User: What is the target, and where is the site?

Reply: It is a hydrogenase-2 assembly chaperone from Providencia, possibly just one domain of it.

Target sequence: MSDDIKGYEANPRPLVEAAFQRVVEQSMHDLSFLHPTMPVYASDFVLFEHQWVGVVITPWMLSAVILPGPEQYWQRRSVGDKLGLILPYGEMTYTVGELEGLTQYLACSLMSPLDKGLSIEQGIHLVDDCRRILLSLPVSDPNIPQSPARRALFARHLKGA

The site spans a helical face from Gln122 to Leu134, strand residues including Leu62, Met92, Leu110 and Met111, and loops around Tyr89, Asp115 and Val139. Every structure and binding outcome here comes from computation, not measurement.

User: The binder is a 63-residue minibinder, and all edits are made to it.

Starting sequence: SSDSSFYSILSFLLKIAKNNPGFKENREEIIEELVEILSRYSDMSPEEIKEIVEEVKDIIESA

This is the structural model for those sequences.
Amino acid sequence: MSDDIKGYEANPRPLVEAAFQRVVEQSMHDLSFLHPTMPVYASDFVLFEHQWVGVVITPWMLSAVILPGPEQYWQRRSVGDKLGLILPYGEMTYTVGELEGLTQYLACSLMSPLDKGLSIEQGIHLVDDCRRILLSLPVSDPNIPQSPARRALFARHLKGA
Amino acid sequence: SSDSSFYSILSFLLKIAKNNPGFKENREEIIEELVEILSRYSDMSPEEIKEIVEEVKDIIESA
């Protein structure tokens, strides 16, 4: 259990922005698929069932990002591993990622590559809109108990996920 | 470019909505929310946007 990843007590938004900005500076330049002007920008992260959930845009993608929350521990996984997760907007496949300055995170590509016609203002609005949609669109009957597998995935130690 | 971005965003949002297990039961509410969001990416009226959303909804069911 010494391999467990301790979650963030505070909103990780600044750490996410810094980590992806580092990728831009170190490796992501002069590629034809990059949006020419889009910055790195993250939404506020919001706690959902003890995980931080947010959205980030970079010159190459728009992605949902999930990080471990307060009092939560994640089992370390292989980078590139895939998990099916159920959020209010539905079930989608998330991929384990890892960047300098962050713990392992779960990411789901929402748009890749970016539409080069997006303005910076549109991209920023899209980030915040997508974060809201991921957690606010209706799910099935709210009176039906949550899936045990989904709760186990978001447990304090992320057991069985 | 603005028009191209609108359709890219529309297609993306409809894919998210299609993935929602409550979509059929909450179709009108979800469509109205999408229209509100899409108005930030177009100069079209909400009525025009709603017509476009209704026209392409079958596309997301086949994709």

Could Ile9 to Ala with Glu33 to Gln give it a tighter hold on the target?

Reply: No, the predicted hold is looser. Neither version settles into a reliable pose, so contacts cannot explain why. The start remains the baseline, meaning the best design so far.

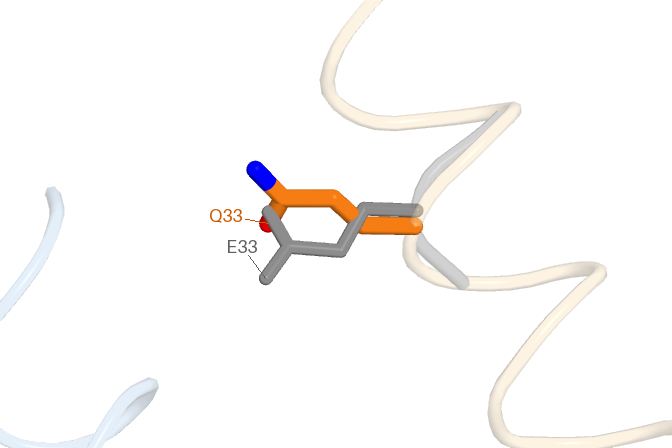
Glu33 to Gln, with the old binder laid onto the new pose and no target residue near enough to draw; close-ups show old side chains gray, new ones orange and target residues blue. Throughout, dashed lines are the polar contacts of just the one model drawn; the discussion ignores those that don't recur across predictions.

User: True or false: Ile37 to Asn, Arg40 to Asn and Tyr41 to Leu would boost affinity.

Reply: False; predicted affinity goes down. All three sit in the binder's second helix, but its placement is still uncertain, so the cause is unclear. The baseline stands.

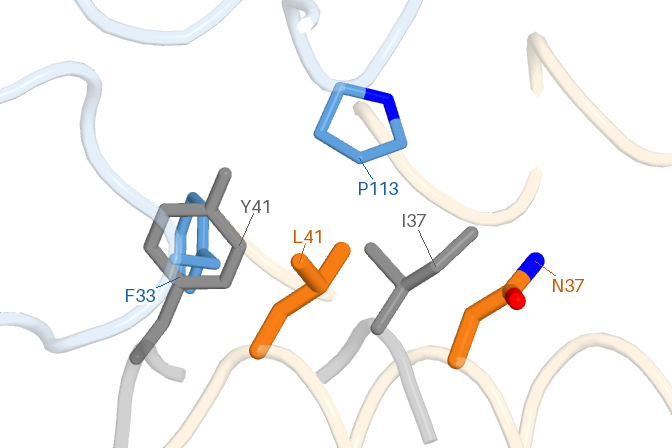
Tyr41 to Leu and Ile37 to Asn near target Phe33 and Pro113, with the old binder laid onto the new pose.

User: Rate Ser5 to Ala with Asn26 to Tyr as a modification to binding.

Reply: Beneficial, most likely, and a credible pose emerges. Ala5, in the first helix, rests against target Leu118, while Tyr26, in a loop, meets target Val139. Both offer more nonpolar surface to greasy partners, which may explain the gain, though their shares cannot be separated. This becomes the baseline.

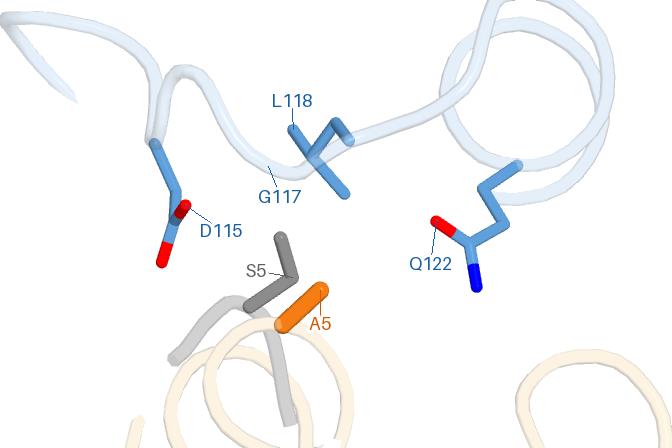
Ser5 to Ala beside target Asp115, Gly117, Leu118 and Gln122.

User: Could Glu25 to Gln with Tyr41 to Leu weaken the interaction?

Reply: Yes, it likely weakens it, and the pose becomes uncertain. Glu25 only grazes target Asp141. Tyr41, however, lies against target Gln122, His125 and Leu126, hydrogen bonding to Asp129 and the Leu126 backbone. Leucine lacks both ring and hydroxyl, making it the likelier cause. Neither edit is kept.

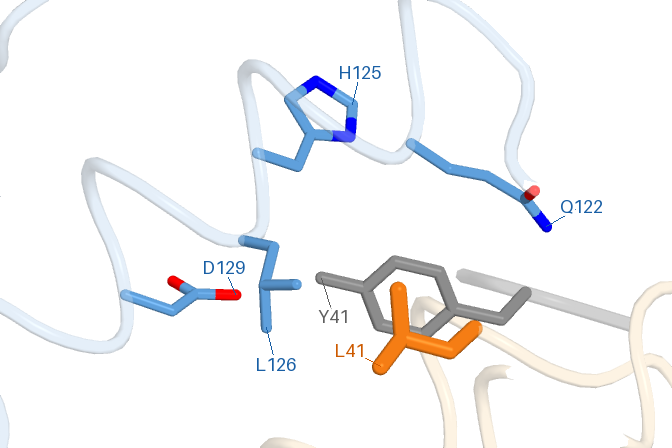
Tyr41 to Leu beside target Gln122, His125, Leu126 and Asp129.

User: Could Ala5 to Lys with Phe12 to Trp tighten the hold?

Reply: No, the modelled hold loosens, with no dependable pose. The baseline's Phe12, in the first helix, occupies a hydrophobic patch of target Leu62, Leu110, Met111, Leu126 and Cys130. Tryptophan may crowd it, or lysine may sit poorly beside target Leu118. Both are dropped.

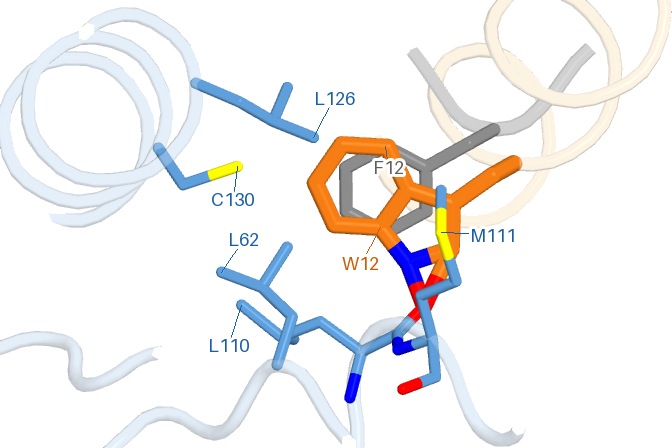
Phe12 to Trp beside target Leu62, Leu110, Met111, Leu126 and Cys130.

User: True or false: Glu25 to Gln, Ile37 to Asn and Arg40 to Tyr would raise affinity.

Reply: False; computed affinity falls and the placement is unresolved. In the baseline, Ile37 touches target Asp129 and Ile133, and Arg40 forms a salt bridge with that aspartate, despite the like charge of target Arg132 nearby. Giving up nonpolar contact and a charge pair plausibly hurts. The baseline stays.

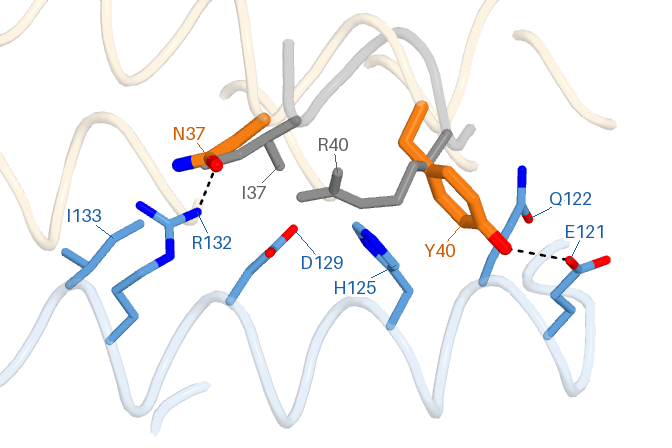
Ile37 to Asn and Arg40 to Tyr near target His125, Asp129, Arg132 and Ile133.

User: Rate Pro21 to Glu with Tyr26 to Phe.

Reply: Harmful, most likely, and no clear pose survives. Pro21 just brushes target Pro88, Tyr89 and Gly90, and phenylalanine keeps the ring that meets target Val139, so contacts explain little. Losing proline might loosen the binder's loop. The pair is discarded.

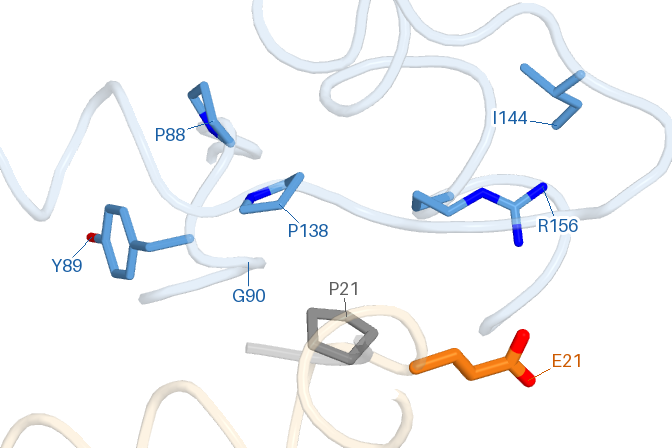
Pro21 to Glu near target Pro88, Tyr89, Gly90 and Pro138.

User: Could Phe12 to Ile, Gly22 to Leu and Tyr26 to Asn weaken binding?

Reply: Yes, they likely weaken it, leaving the pose in doubt. The rings facing the hydrophobic patch and target Val139 both go. Gly22 has no stable contact, though its flexibility may serve the loop. No single cause stands out, and the baseline holds.

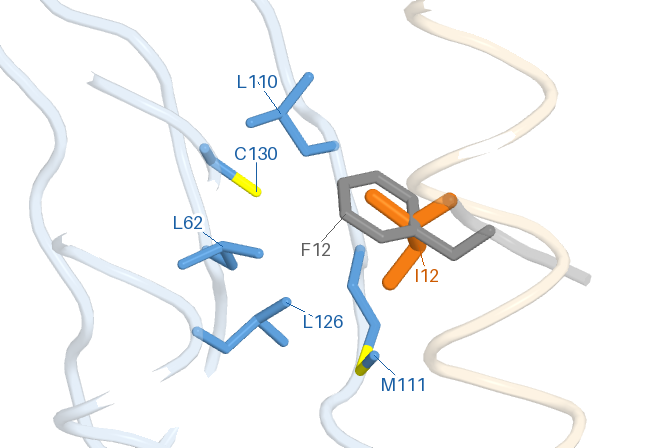
Phe12 to Ile beside target Leu62, Leu110, Met111, Leu126 and Cys130.

User: Could Phe12 to Val with Glu33 to Asp give a tighter hold?

Reply: Yes, a much tighter predicted hold. Val12 keeps target Leu62, Leu110 and Met111 but gives up Leu126 and Cys130. Its neighbours gain contacts: Ile9 with target Gln122, Ile16 with target Leu110, and Lys15 through a hydrogen bond to the target Ser109 backbone. Perhaps the smaller side chain lets the helix seat better, but Asp33 also reaches target Phe154, where Glu33 had no steady partner. Both enter the baseline.

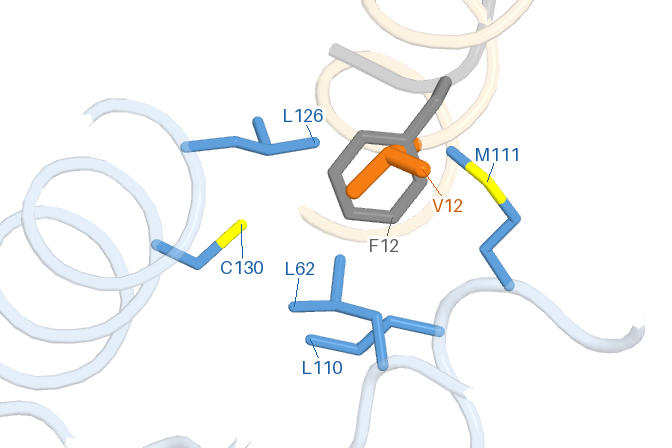
Phe12 to Val beside target Leu62, Leu110, Met111, Leu126 and Cys130.

User: True or false: Ala17 to Phe with Ile30 to Glu would boost affinity.

Reply: False; predicted affinity stays about level. Ala17, in the first helix, scarcely reaches target Tyr89, whereas Phe17 presses against it and target Ile133. Meanwhile Glu30, in the second helix, only skims target Val139, where isoleucine packs, and Ile9 leaves target Gln122. Gains and losses may cancel. The baseline is unchanged.

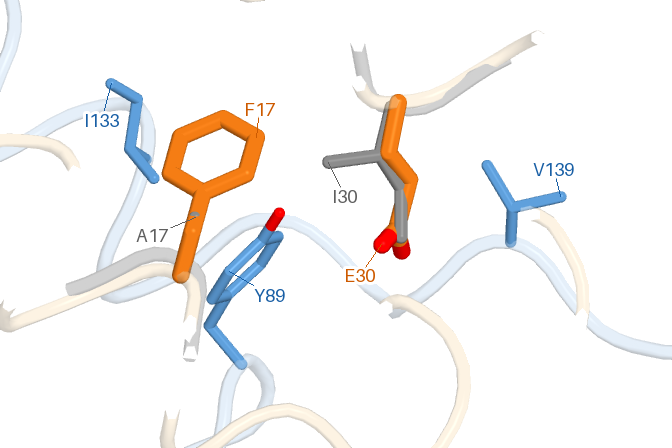
Ile30 to Glu and Ala17 to Phe near target Tyr89, Ile133 and Val139.

User: Rate Arg40 to Glu with Tyr41 to Arg.

Reply: Very harmful, most likely. Glu40 loses the salt bridge to target Asp129. Arg41 takes it over and still touches target His125, but forfeits tyrosine's packing on target Gln122 and Leu126 and its hydrogen bonds to the target backbone. A relocated charge apparently cannot replace that network. Neither edit is kept.

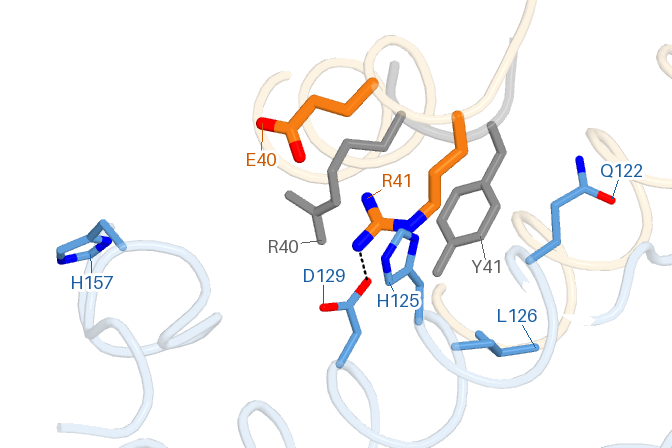
Tyr41 to Arg and Arg40 to Glu near target Gln122, His125, Leu126 and Asp129.

User: Could Ser8 to Met, Asn20 to Leu and Tyr41 to Ile weaken the interaction?

Reply: Yes, it likely weakens sharply, with no trustworthy pose. In the baseline, Ser8 hydrogen bonds to target Asp115, Asn20 nestles against target Tyr89 and Pro138, and Tyr41 grips the target helix. The nonpolar replacements cannot make those side-chain hydrogen bonds, a plausible cost. All are dropped.

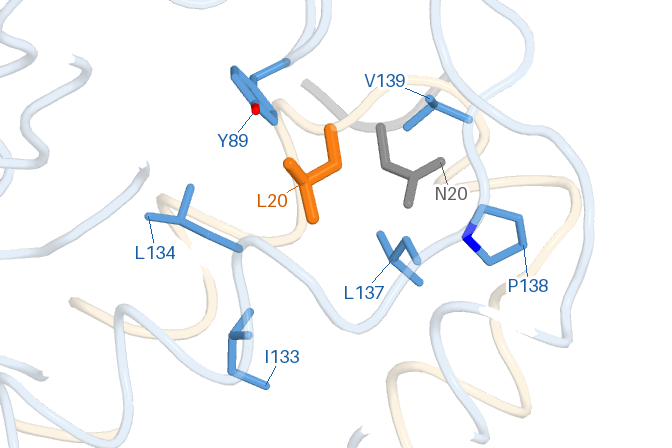
Asn20 to Leu near target Tyr89, Ile133, Leu134 and Pro138.

User: Could Val12 to Phe with Asn20 to Gly tighten the hold?

Reply: No, the computed hold is far looser and the pose uncertain. Phenylalanine returns bulk to the hydrophobic patch, while glycine removes the side chain beside target Tyr89 and Pro138. An earlier baseline docks with Phe12, so the ring alone may not account for this. The baseline stays.

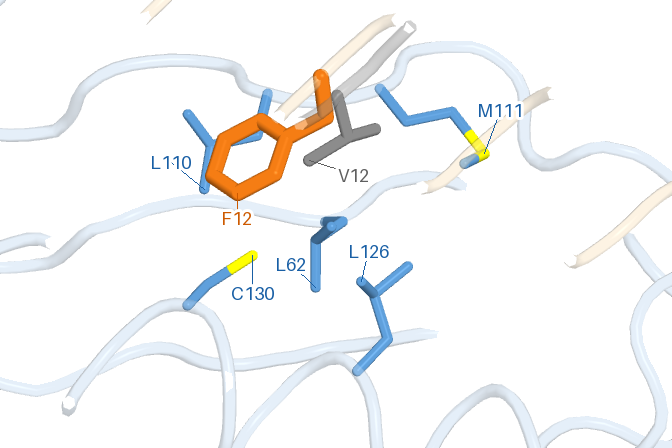
Val12 to Phe near target Leu62, Leu110 and Met111, with the variant laid onto the earlier pose.

User: True or false: Gly22 to Met with Tyr26 to His would raise affinity.

Reply: False; modelled affinity drops. Met22 gains target Pro138 and Ile16 gains target Ile133, but His26 keeps only Val139 of tyrosine's two target partners, losing Ser140. Ile9 and Asn19 also lose target Gln122 and Glu91, respectively. The loop edits may shift the binder unfavourably, and neither is retained.

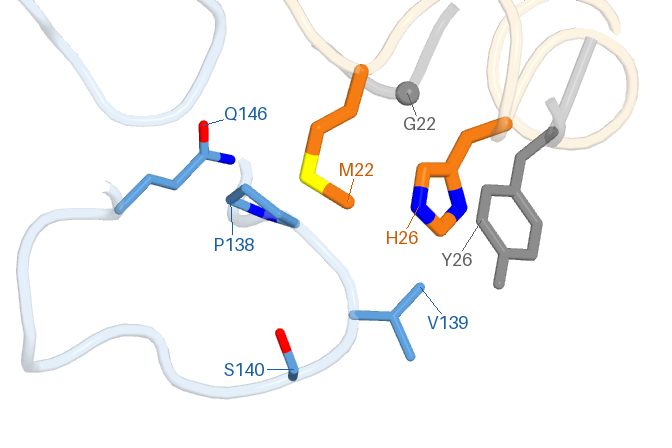
Tyr26 to His and Gly22 to Met near target Pro138, Val139 and Ser140.

User: Rate Lys15 to Arg with Tyr26 to Asn.

Reply: Harmful, most likely. Arg15 preserves the hydrogen bond to the target Ser109 backbone, and Asn26 still meets target Val139 and Ser140. Ile9 and Asn19 again lose contacts, while Leu13 and Ile16 gain some. That exchange does not clearly explain the decline. The baseline stands.

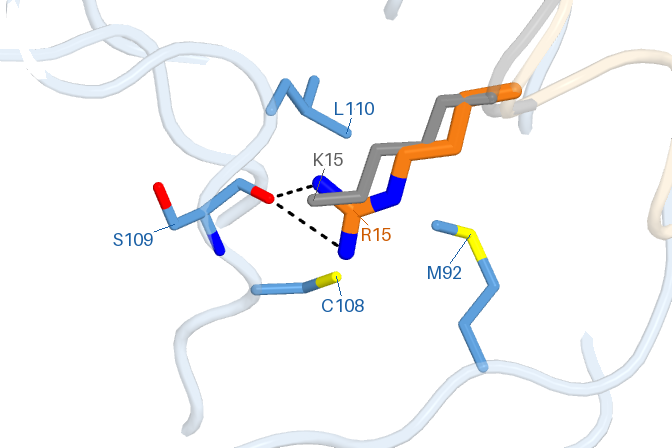
Lys15 to Arg beside target Met92, Cys108, Ser109 and Leu110.

User: Could Val12 to Trp, Asn20 to Phe and Asp33 to Val weaken binding?

Reply: Yes, a large weakening is predicted, without a settled pose. Big rings replace compact residues at the hydrophobic patch and beside target Tyr89, so crowding is plausible. The aspartate touching target Phe154 also goes. None carries forward.

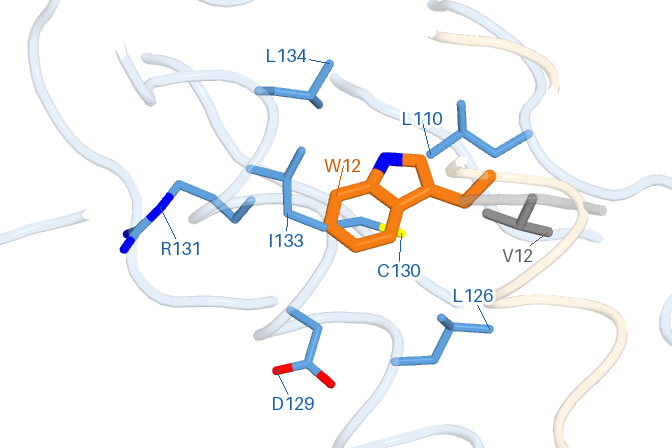
Val12 to Trp near target Leu110, Leu126 and Cys130, with the variant laid onto the earlier pose.

User: Could Ser2 to Asp, Asp33 to Glu and Ile37 to Glu give a tighter hold?

Reply: No, a looser hold is expected. Glu37 still touches target Ile133 and gains a salt bridge to target Arg132, but sits near the negative target Asp129, which may offset it. Glu33 loses target Phe154, and Asp2 loses a faint touch on target Gly117. The baseline remains.

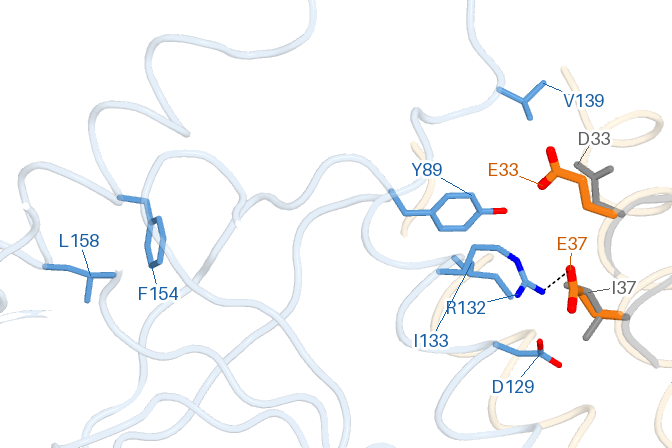
Ile37 to Glu and Asp33 to Glu near target Asp129, Arg132, Ile133 and Phe154.

User: True or false: Ser1 to Asn, Ala17 to Phe and Asn19 to Ser would boost affinity.

Reply: True, predicted affinity rises greatly. Phe17 again covers target Tyr89 and Ile133. Asn19 lies against target Glu91 and Met92, whereas the smaller Ser19 meets Gly90 and Met92 and forms a backbone-to-backbone hydrogen bond with Glu91. Ser8, Val12 and Ile16 gain contacts too, suggesting a snugger first helix, although Ile9 loses one. Asn1, like serine, only brushes target Gly117. No edit is isolated, and all three join the baseline.

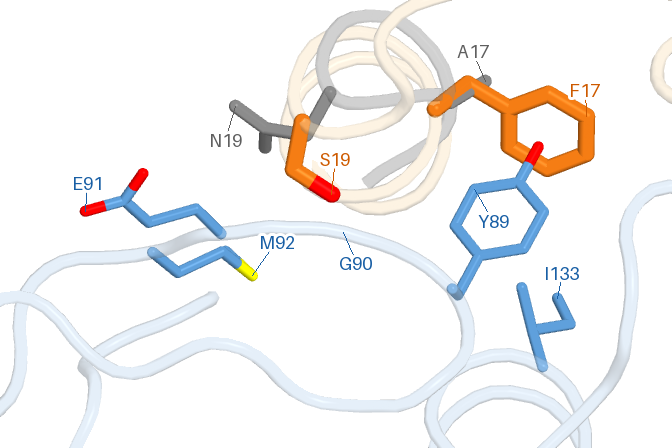
Asn19 to Ser and Ala17 to Phe near target Tyr89, Gly90, Glu91, Met92 and Ile133.

User: Rate Tyr7 to Arg, Ile30 to Glu and Ile37 to Val.

Reply: Harmful, most likely. Position 7 has no steady target contact either way, and position 30 remains marginal. Val37 actually engages target Asp129 and Ile133 more, while Ile16 loses Ile133. The contacts give no clear reason, though burying less nonpolar surface within the binder could matter. The edits are dropped.

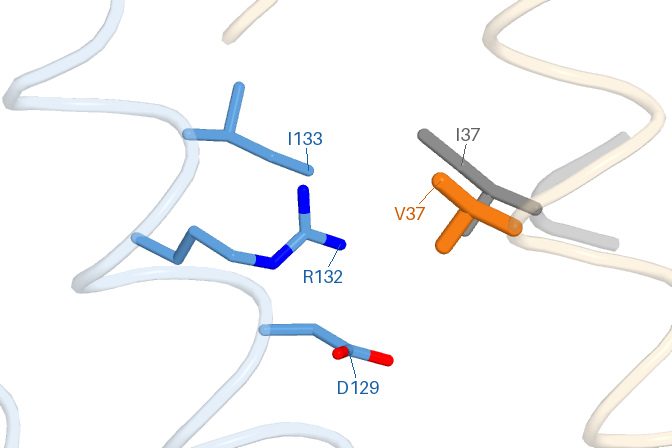
Ile37 to Val beside target Asp129, Arg132 and Ile133.

User: Which candidate is best overall, and what does this target want?

Reply: The best carries Asn1, Ala5, Val12, Phe17, Ser19, Tyr26 and Asp33. It is predicted to bind far better than the start, with a confidently modelled interface.

Final sequence: NSDSAFYSILSVLLKIFKSNPGFKEYREEIIEDLVEILSRYSDMSPEEIKEIVEEVKDIIESA

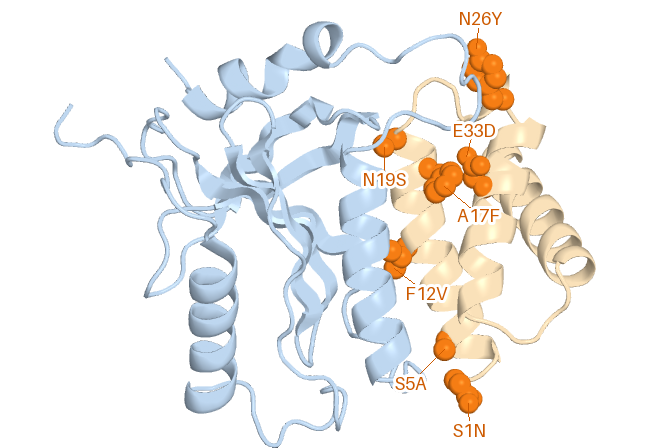
The final complex, with the target pale blue, the binder pale orange and side chains that differ from the start as orange spheres.

The predictions favor a first helix presenting Ala5, Ile9, a compact Val12 and Ile16 to the target's hydrophobic surface, with an aromatic Phe17 against target Tyr89 and Ile133. Polar binder residues secure the edges: Ser8 bonds to target Asp115, while Lys15, Ser19 and Asn20 bond to the target backbone. Tyr26 meets the target loop at Ser140 and Asp141. On the second helix, they favor a positive Arg40 opposite target Asp129, and Tyr41 for both packing and hydrogen bonds.

They disfavor tryptophan at binder position 12, acids at 37 or 40, and replacing Asn20, Tyr26 or Tyr41, though every candidate combines edits, so each preference is an inference.